Mutations in an antibody Fv against a bacterial antibiotic biosynthesis monooxygenase

The target was a bacterial antibiotic biosynthesis monooxygenase. The site was a largely helical surface, where charged residues surrounded a small hydrophobic patch, together with an adjoining proline-containing loop.

Target sequence: MAFVRIGQFRALPDTTEQLRAVYEAEAIPAIRAANGNISAVLLQQHQARDTFMAITVWSTAEDAERYDRSGEAAAMVDKIRFAFAGPPSLSTYQAFGIPQQA

Starting Fv: VH: EVQLVQSGAEVKKPGSSVKVSCKASGGSLSSDLISWVRQAPGQGLEWMGAIAIVYGIANYAQKFQGRVTITADESTSTAYMELSSLRSEDTAVYYCARLKLLWMLLDYWGQGTLVTVSS VL: NFMLTQPHSVSESPGKTVTISCTRSSGNIGSSGLQWYQQRPGSAPTTVIYEYYWRPSGVPDRFSGSIDSSSNSASLTISGLKTEDEADYYCQSAKNKETLLIFGGGTKLTVL

Predicted complex (target, then binder):
């Protein structure tokens, strides 16, 4: 079963360009290199331009948990902490309809 | 909603070992670590190590390497900390706490277990 | 590894503001996350600030956290000080990829 992690946060107004640049250049490659990662994307809300979602999709919950236990998830937070205007939240989901990798 | 319940107080002689249990209930614990932290009387908090209950993988602070063994029983959601070759300076309250890995945060704590080492 | 240094004790009168510092010996204070715990006598610690700034649910907004990069320190500030705030306070950081937690030495807050 695919497993999805959604981090949601508001960004400081003068940080959004740097946040996107850091996420694309550093965060996404690191997440995509983790075993079992299907995808990694940063969404910016269309209207509330300070609101972001960091979505990662994993082949299994165990793959996502391994990414956490390795400390790589915390190291990822270190790269983007500069942009947080409020406390981020994390939610997790079991996903249906996402193709599984063999 | 996560609760950590520890075993009761112990009195031990120098040179012996103590094993403290920490039973986790409530919430999802599949990815969580259980940390062990001690506090000698009138002293500060000292991190000892942690274990992933599901995977049985433990890591230790260098000071305790070789004397502490942290184990887990996934079927009972229980972590254990065993400290060997006890000395009087090991007299302390021993806490377990859940380690939330994204923040490296100890967000839920057990009630503590007093271990007294005396002759 | 690095150390976190806190003052041994601080005191202040009810209604006033107190600040407790946490200074990191090497590496950047802002790079590894930092938490603040409150420990009342006879009780386990509880979180009052996580990730430098954020309050868990139920923690009053008179508790706040900050960073001072020039002194390589984090601070816990308690405004509108109450007698119930009398406790020991600990900062904690980590070496993230090693899953190694590091505590400050603790600060006894006395409310006079």
């Amino acid at each position: 079963m695919a497993f999805v992690r959604i981090g949601q946060f508001r960004a400081l107004p003068d940080t959004t360009e740097q946040l996107r640049a850091v996420y694309e250049a550093e965060a996404i490659p690191a997440i995509r290199a983790a075993n079992g990662n299907i995808s990694a994307v940063l969404l910016q809300q269309h209207q509330a331009r300070d609101t972001f979602m960091a979505i990662t999709v994993w082949s299994t919950a165990e793959d996502a948990e391994r990414y956490d236990r390795s400390g790589e998830a915390a190291a990822m937070v270190d790269k983007i902490r500069f942009a947080f205007a409020g406390p981020p939240s994390l939610s997790t989901y079991q996903a249906f309809g996402i193709p599984q990798q063999a | 909603e996560v609760q950590l319940v520890q075993s009761g107080a112990e009195v031990k002689k120098p040179g012996s070992s103590v094993k403290v249990s920490c039973k986790a209930s409530g919430g999802s614990l599949s990815s969580d670590l259980i940390s062990w932290v001690r506090q000698a009387p009138g002293q500060g908090l000292e991190w000892m190590g942690a274990i992933a209950i599901v995977y049985g993988i433990a890591n230790y602070a260098q000071k305790f390497q070789g004397r502490v063994t942290i184990t887990a029983d996934e079927s009972t959601s229980t972590a254990y900390m065993e400290l060997s070759s006890l000395r009087s300076e090991d007299t302390a309250v021993y806490y377990c706490a859940r380690l939330k890995l994204l923040w490296m945060l100890l967000d839920y704590w057990g009630q503590g277990t007093l271990v007294t080492v005396s002759s | 590894n690095f150390m976190l240094t806190q003052p041994h004790s601080v005191s202040e009168s009810p209604g006033k503001t107190v600040t407790i510092s946490c200074t990191r010996s090497s590496g950047n204070i802002g790079s590894s996350g930092l938490q603040w715990y409150q420990q009342r006598p006879g009780s386990a610690p509880t979180t009052v600030i996580y990730e430098y700034y954020w309050r868990p649910s139920g923690v009053p907004d008179r508790f706040s956290g900050s960073i001072d990069s020039s002194s390589n320190s984090a601070s816990l500030t308690i405004s509108g000080l109450k007698t119930e705030d009398e406790a020991d306070y600990y900062c904690q950081s980590a070496k993230n990829k090693e899953t190694l937690l590091i505590f400050g030495g603790g600060t006894k807050l006395t409310v006079l």

Numbering is sequential along each chain. Binder residues carry the prefix VH or VL, and residues without a prefix belong to the target. All structures and binding effects described here were computed, and none is an experimental finding. Each design was compared with its parent, the best design up to that point.

1. VL W54->F shrank a CDR-L2 tryptophan that lay against the target loop at A85, G86 and P87. The swap was predicted to leave the Fv a weaker binder. No reliable pose emerged, so the new contacts could not be read. A broad indole may have covered this stretch of glycine and proline better than a single ring could.

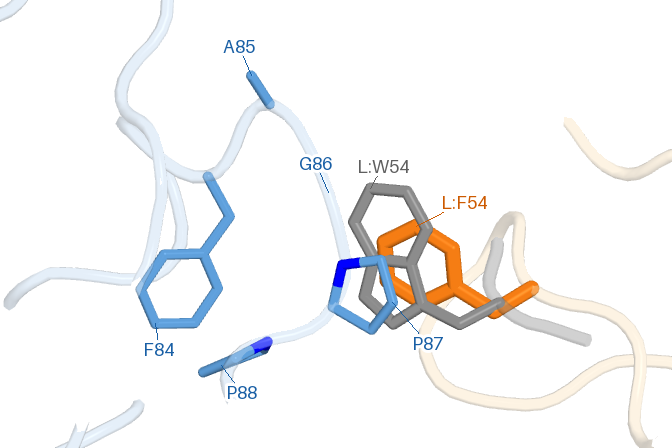
VL W54->F beside target residues F84 to P88, with the old side chain gray, the new one orange and the target's residues blue. Here and below, any dashes link polar atoms that lie close in one sampled model; a bond that most other predictions lack is treated as absent in the text.

2. VH S30->R put a long, basic side chain in CDR-H1, where serine had only grazed E65. The computed effect on binding was favorable. Arginine lay against E65 and formed a salt bridge with it, so reach and complementary charge probably both helped in this background. This design became the parent.

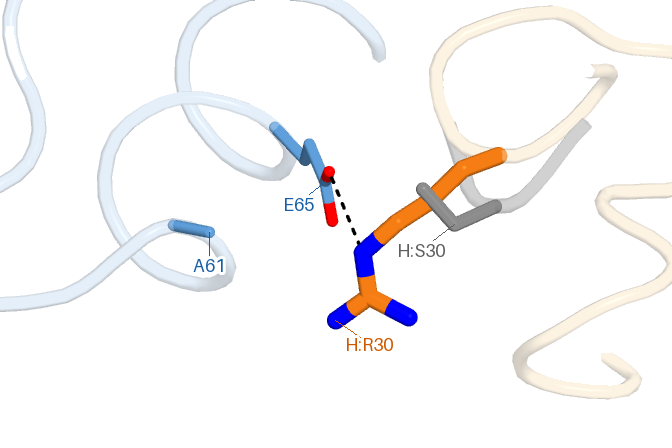
VH S30->R with target residues A61 and E65.

3. VL W54->F/N96->D altered both the tryptophan over A85, G86 and P87 and a CDR-L3 asparagine that touched A74 and hydrogen-bonded to D78. The pair appeared to impair predicted binding severely, and the Fv could not be placed with confidence. An aspartate near D78 might have added repulsion to the cost of the smaller ring, but that mutation was not tested alone.

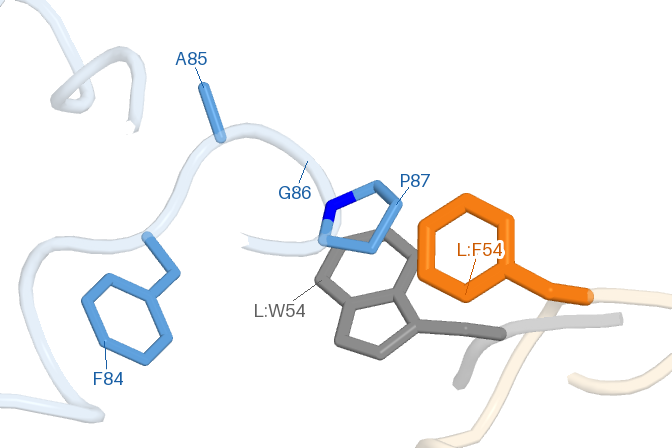
VL W54->F in the double mutant, with target residues F84 to P87.

4. VL G30->D replaced a CDR-L1 glycine that made a backbone hydrogen bond with R81. The result was modelled as a much weaker binder, with no trustworthy pose to inspect. The loop may have needed a backbone conformation that suits glycine, or it may have tolerated the added charge poorly.

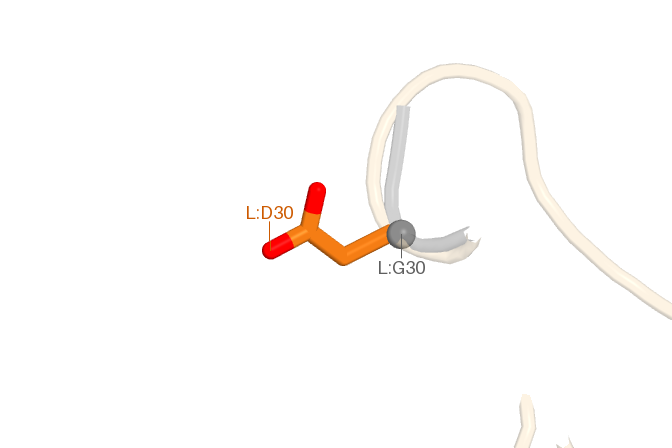
VL G30->D laid onto the parent's pose, with no target residue near enough to draw.

5. VL K97->S removed a CDR-L3 lysine that rested on E72 and A75 and formed a salt bridge with E72. The prediction was unfavorable. Serine kept none of those contacts and only brushed S70. Losing the long side chain and its positive charge together was the likely cost.

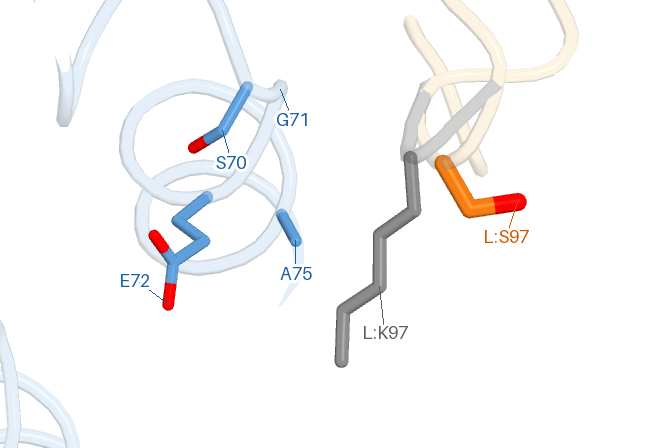
VL K97->S with target residues S70, G71, E72 and A75.

6. VH R30->K exchanged the arginine paired with E65 for another basic residue. This appeared to impair binding in the model. Lysine hardly reached E65 and made no salt bridge, which suggested that the pairing depended on arginine's longer reach and broad guanidinium group as well as its charge.

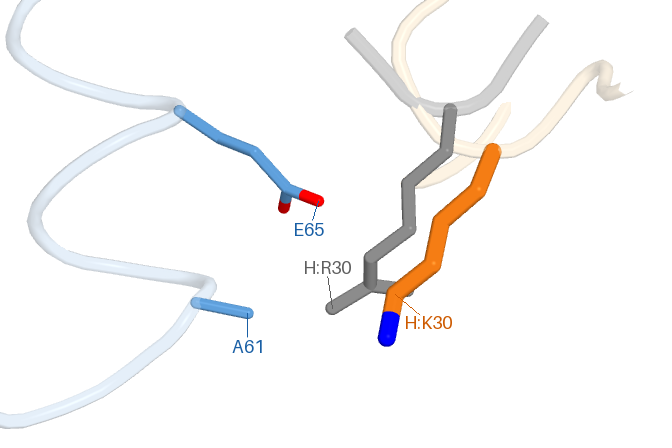
VH R30->K with target residues A61 and E65.

7. VL N96->A trimmed the asparagine that contacted A74 and hydrogen-bonded to D78. Swapping in alanine gave a far stronger predicted binder. The methyl group sat against G71, and VL K97 shifted its packing from A75 to G71. VL S32 gained a backbone hydrogen bond with D78, while VH S31 came against E65. A small nonpolar residue probably fitted this glycine- and alanine-rich surface better than an amide did, letting the neighboring loops settle. The mutation was carried forward.

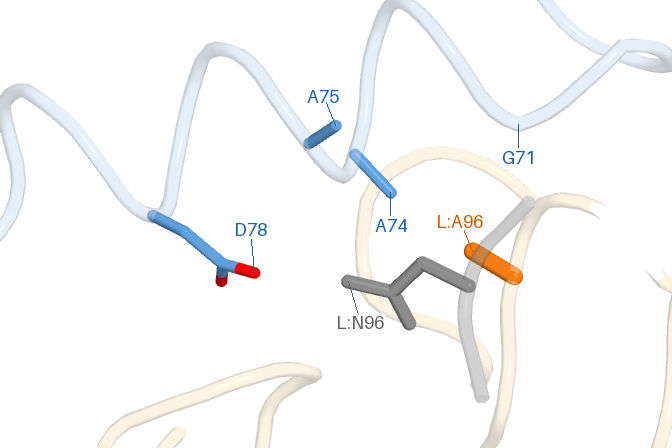
VL N96->A with target residues G71, A74, A75 and D78.

8. VH L101->V shortened a CDR-H3 leucine lying against D68 and R69. The computed verdict was unfavorable. Valine kept both partners, but contacts shifted elsewhere: VH S31 moved from E65 to D68, and VH M104 met A74. The backbone hydrogen bond with R81 passed from VL G30 to VL S31, and VL S32 lost its bond with D78. The local contacts did not explain the loss, which may have reflected how this particular parent reseated.

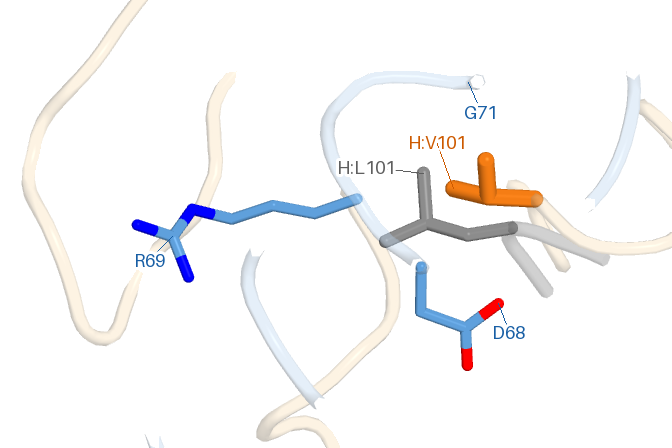
VH L101->V with target residues D68, R69 and G71.

9. VH S31->A took the hydroxyl from a CDR-H1 serine that leaned on E65. It appeared to have essentially no effect on predicted binding, and the parent was kept. Alanine made only glancing contact with E65, while VH L102 picked up L90. The hydroxyl seemed to contribute little.

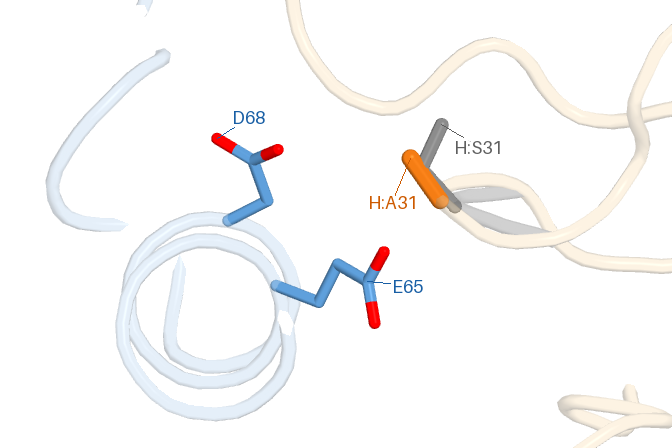
VH S31->A with target residues E65 and D68.

10. VH L102->H put a polar ring in place of the CDR-H3 leucine on A73 and V77. The substitution was expected to leave a much weaker binder. Histidine hydrogen-bonded to R5 and touched A73 and L90, but no longer contacted V77. The new bond probably could not repay the cost of burying a polar group in a hydrophobic patch that suited leucine.

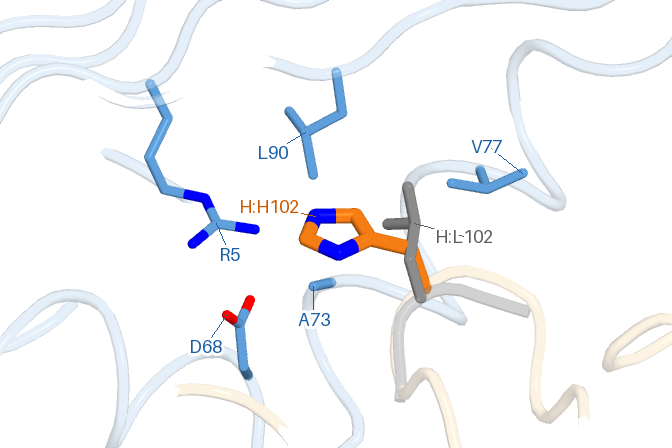
VH L102->H with target residues R5, D68, A73, V77 and L90.

11. VL W54->Y replaced the tryptophan that, in this parent, covered G86 and P87. The prediction was strongly unfavorable, although tyrosine touched the same residues. VH S31 lost E65, VH L102 lost A73, and the bond with R81 moved from VL G30 to VL S31, while VH M104 and VL A96 gained A74. These exchanges did not readily explain so large a drop. Taken with the phenylalanine result, it suggested that the size and shape of the indole mattered.

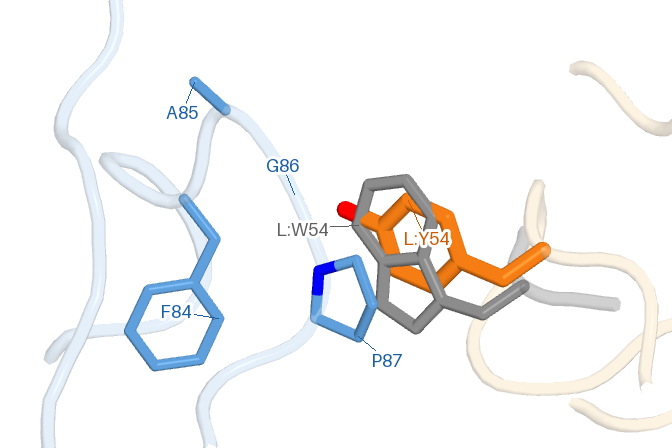
VL W54->Y with target residues F84 to P87.

12. VH Y55->K/VL K97->S changed both chains. The CDR-H2 tyrosine had contacted E62 and R69 and hydrogen-bonded to E65, and the CDR-L3 lysine had touched G71 and paired with E72. The combination appeared to impair modelled binding greatly. VH K55 formed a salt bridge with E62 but lay against the like-charged R69, and VL S97 found no stable partner. CDR-H1 gained polar contacts, whereas VH L101 lost D68 and VH W103 lost V77. Repulsion from R69 may have compounded the cost already seen for VL K97->S, though the two shares could not be separated.

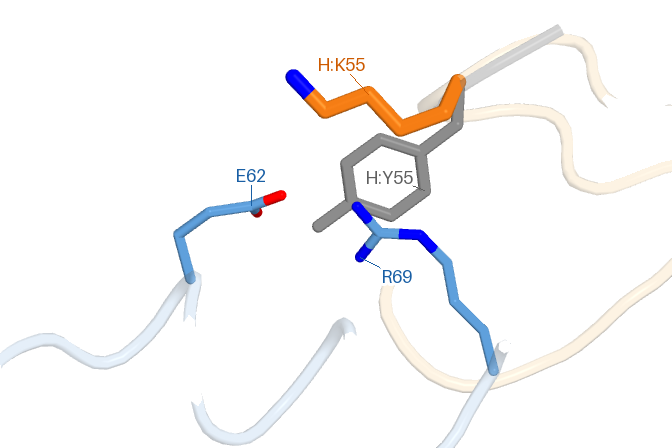
VH Y55->K with target residues E62 and R69, the parent laid onto the new pose.

13. VH R30->Y replaced the arginine on E65 with an uncharged aromatic residue. This left a weaker predicted binder. Tyrosine lay against F3 instead, and VH Y55 lost its contact with R69 and traded its hydrogen bond to E65 for simple packing. The ring probably unsettled its CDR-H2 neighbor as well as giving up the salt bridge.

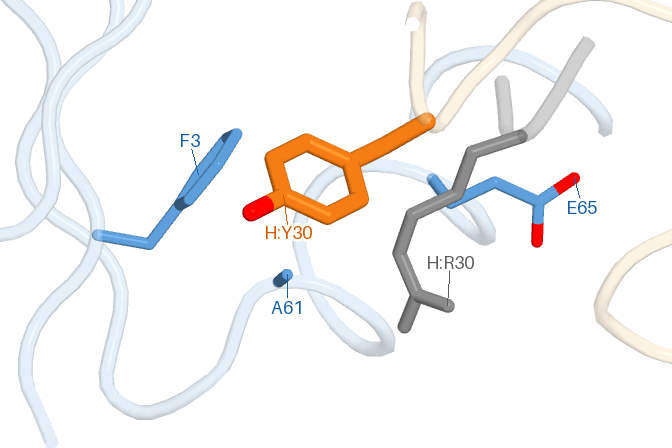
VH R30->Y with target residues F3, A61 and E65.

14. VL G33->S added a small side chain to a CDR-L1 glycine at the fringe of D78 and R81. The computed effect was favorable, and this design became the parent. VL S33 took over the backbone hydrogen bond with D78 from VL S32. VL K97 shifted its packing from G71 to E72, and VL E51 came near the like-charged D78. The contacts showed no obvious net gain, so replacing glycine may simply have steadied the loop.

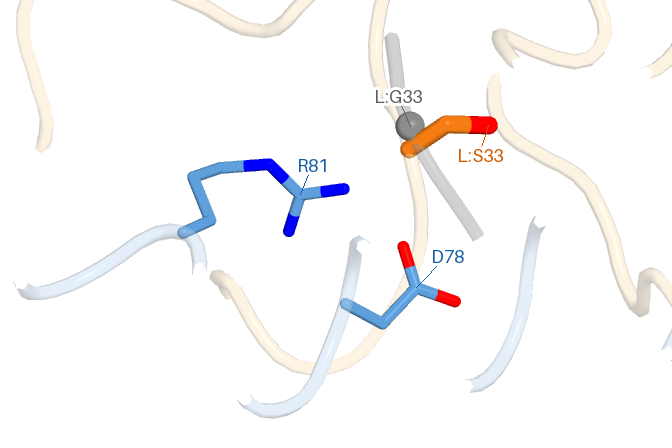
VL G33->S with target residues D78 and R81.

15. VH R30->S restored the starting serine in place of the arginine paired with E65. Predicted binding appeared about unchanged, even though serine scarcely reached E65. The contacts did not explain the contrast with design 2. Perhaps the salt bridge mattered less once the two VL mutations were present. The parent kept its arginine.

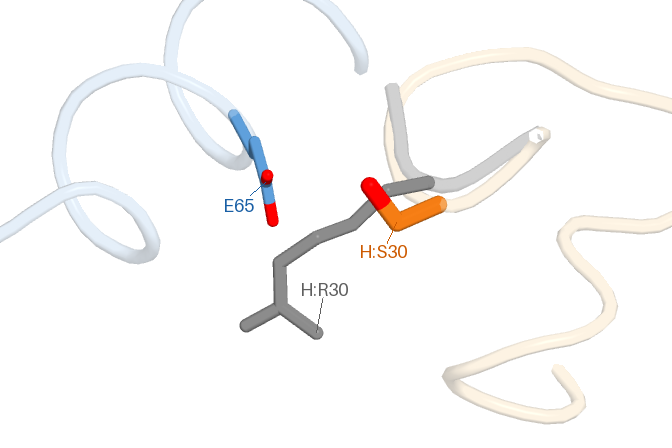
VH R30->S with target residue E65.

16. VL S33->A removed the hydroxyl from the serine that made a backbone hydrogen bond with D78. The swap was predicted to leave an equally good binder, and serine was retained. Alanine only skimmed D78 and R81, which supported the idea that having a small side chain here mattered more than the hydrogen bond.

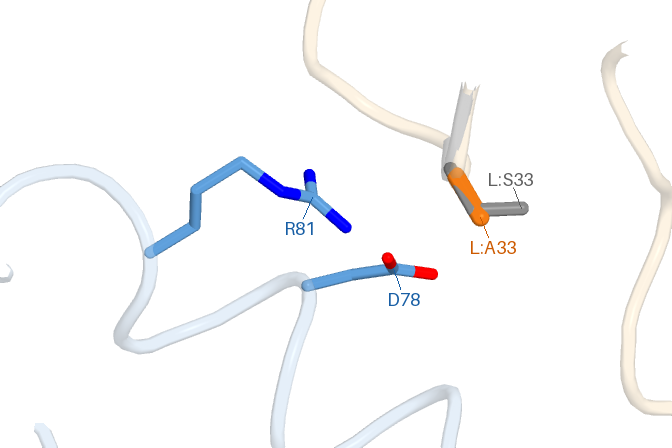
VL S33->A with target residues D78 and R81.

17. VH Y55->D/L101->V replaced the tyrosine contacting E62, E65 and R69 and the leucine on D68 and R69. The prediction was favorable, and both mutations were carried forward. VH D55 formed a salt bridge with R69, and VH V101 kept the leucine's partners. R69 also gained packing from VH V54 and a backbone hydrogen bond with VH R30, while VH S31 met D68. VL S33 lost its bond with D78, VL E51 moved away from that acid, and VL A96 left G71. Charge pairing at R69 was a plausible reason, since valine alone had been unfavorable in an earlier parent, but aspartate was never tested singly and the gain could be assigned only to the pair.

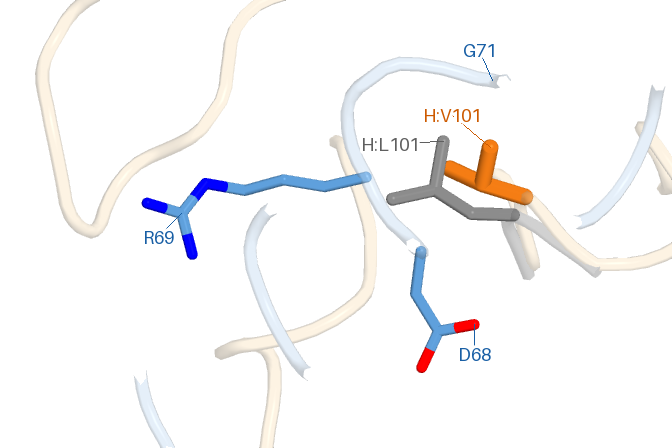
VH L101->V in the double mutant, with target residues D68, R69 and G71.

18. VL S33->A was made in the new parent, where serine had only marginal contact with D78 and R81. It appeared to have no real effect on computed binding, and the parent stood. Alanine was just as peripheral, so the two small residues seemed interchangeable. The salt bridge between VL K97 and E72 was lost without an evident penalty.

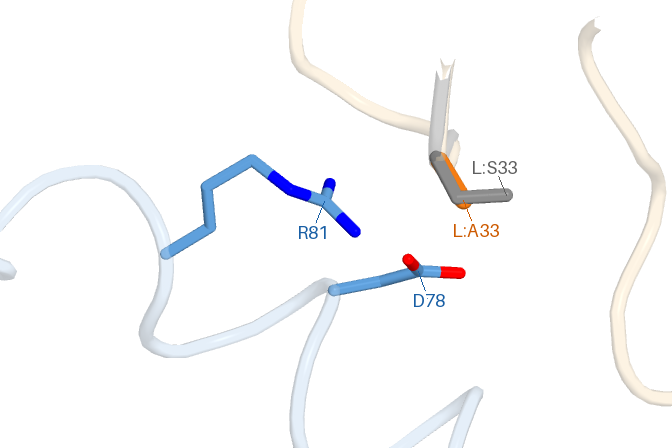
VL S33->A beside target residues D78 and R81.

The best design overall was design 17, which carried VH S30->R/Y55->D/L101->V and VL G33->S/N96->A. It was predicted to bind far better than the starting Fv, and its interface was modelled with confidence.

Final Fv: VH: EVQLVQSGAEVKKPGSSVKVSCKASGGSLRSDLISWVRQAPGQGLEWMGAIAIVDGIANYAQKFQGRVTITADESTSTAYMELSSLRSEDTAVYYCARLKVLWMLLDYWGQGTLVTVSS VL: NFMLTQPHSVSESPGKTVTISCTRSSGNIGSSSLQWYQQRPGSAPTTVIYEYYWRPSGVPDRFSGSIDSSSNSASLTISGLKTEDEADYYCQSAKAKETLLIFGGGTKLTVL

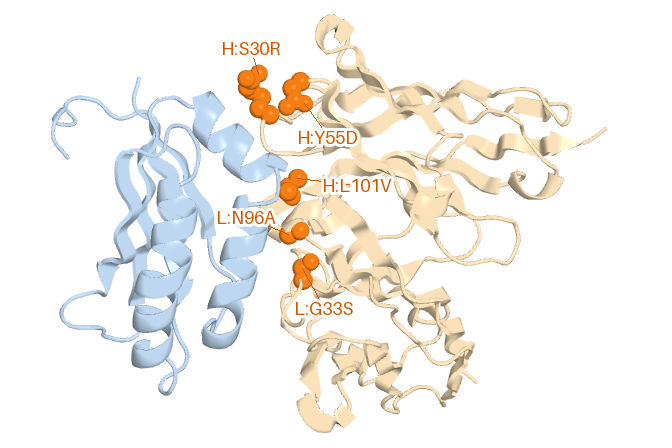
The whole final complex, with the target pale blue, the binder pale orange and the side chains that differ from the start as orange spheres.

The predictions favored a binder that covered the target's nonpolar surfaces with well-fitted side chains. VH L102 lay on A73, V77 and L90, flanked by VH W103 on V77 and P88 and VH M104 on A74, though these last two were never varied. The loop from A85 to P87 was best served by tryptophan at VL 54, and the surface around A74 and A75 by alanine at VL 96. In CDR-L1, the preference was for glycine at VL 30 and serine or alanine at VL 33. Nearby, R81 was held by backbone hydrogen bonds and by the unvaried VL E51 and VL Y52.

Around that core, the predictions favored complementary charge: lysine at VL 97 near E72, and aspartate at VH 55 facing R69, accompanied by valine at VH 101. Arginine at VH 30 against E65 helped early but later did no better than serine. They disfavored a smaller aromatic at VL 54, histidine at VH 102, aspartate at VL 30, serine at VL 97, lysine or tyrosine at VH 30, and valine at VH 101 on its own. Like charges beside R69 or D78 also looked risky, although lysine at VH 55 and aspartate at VL 96 were seen only in double mutants.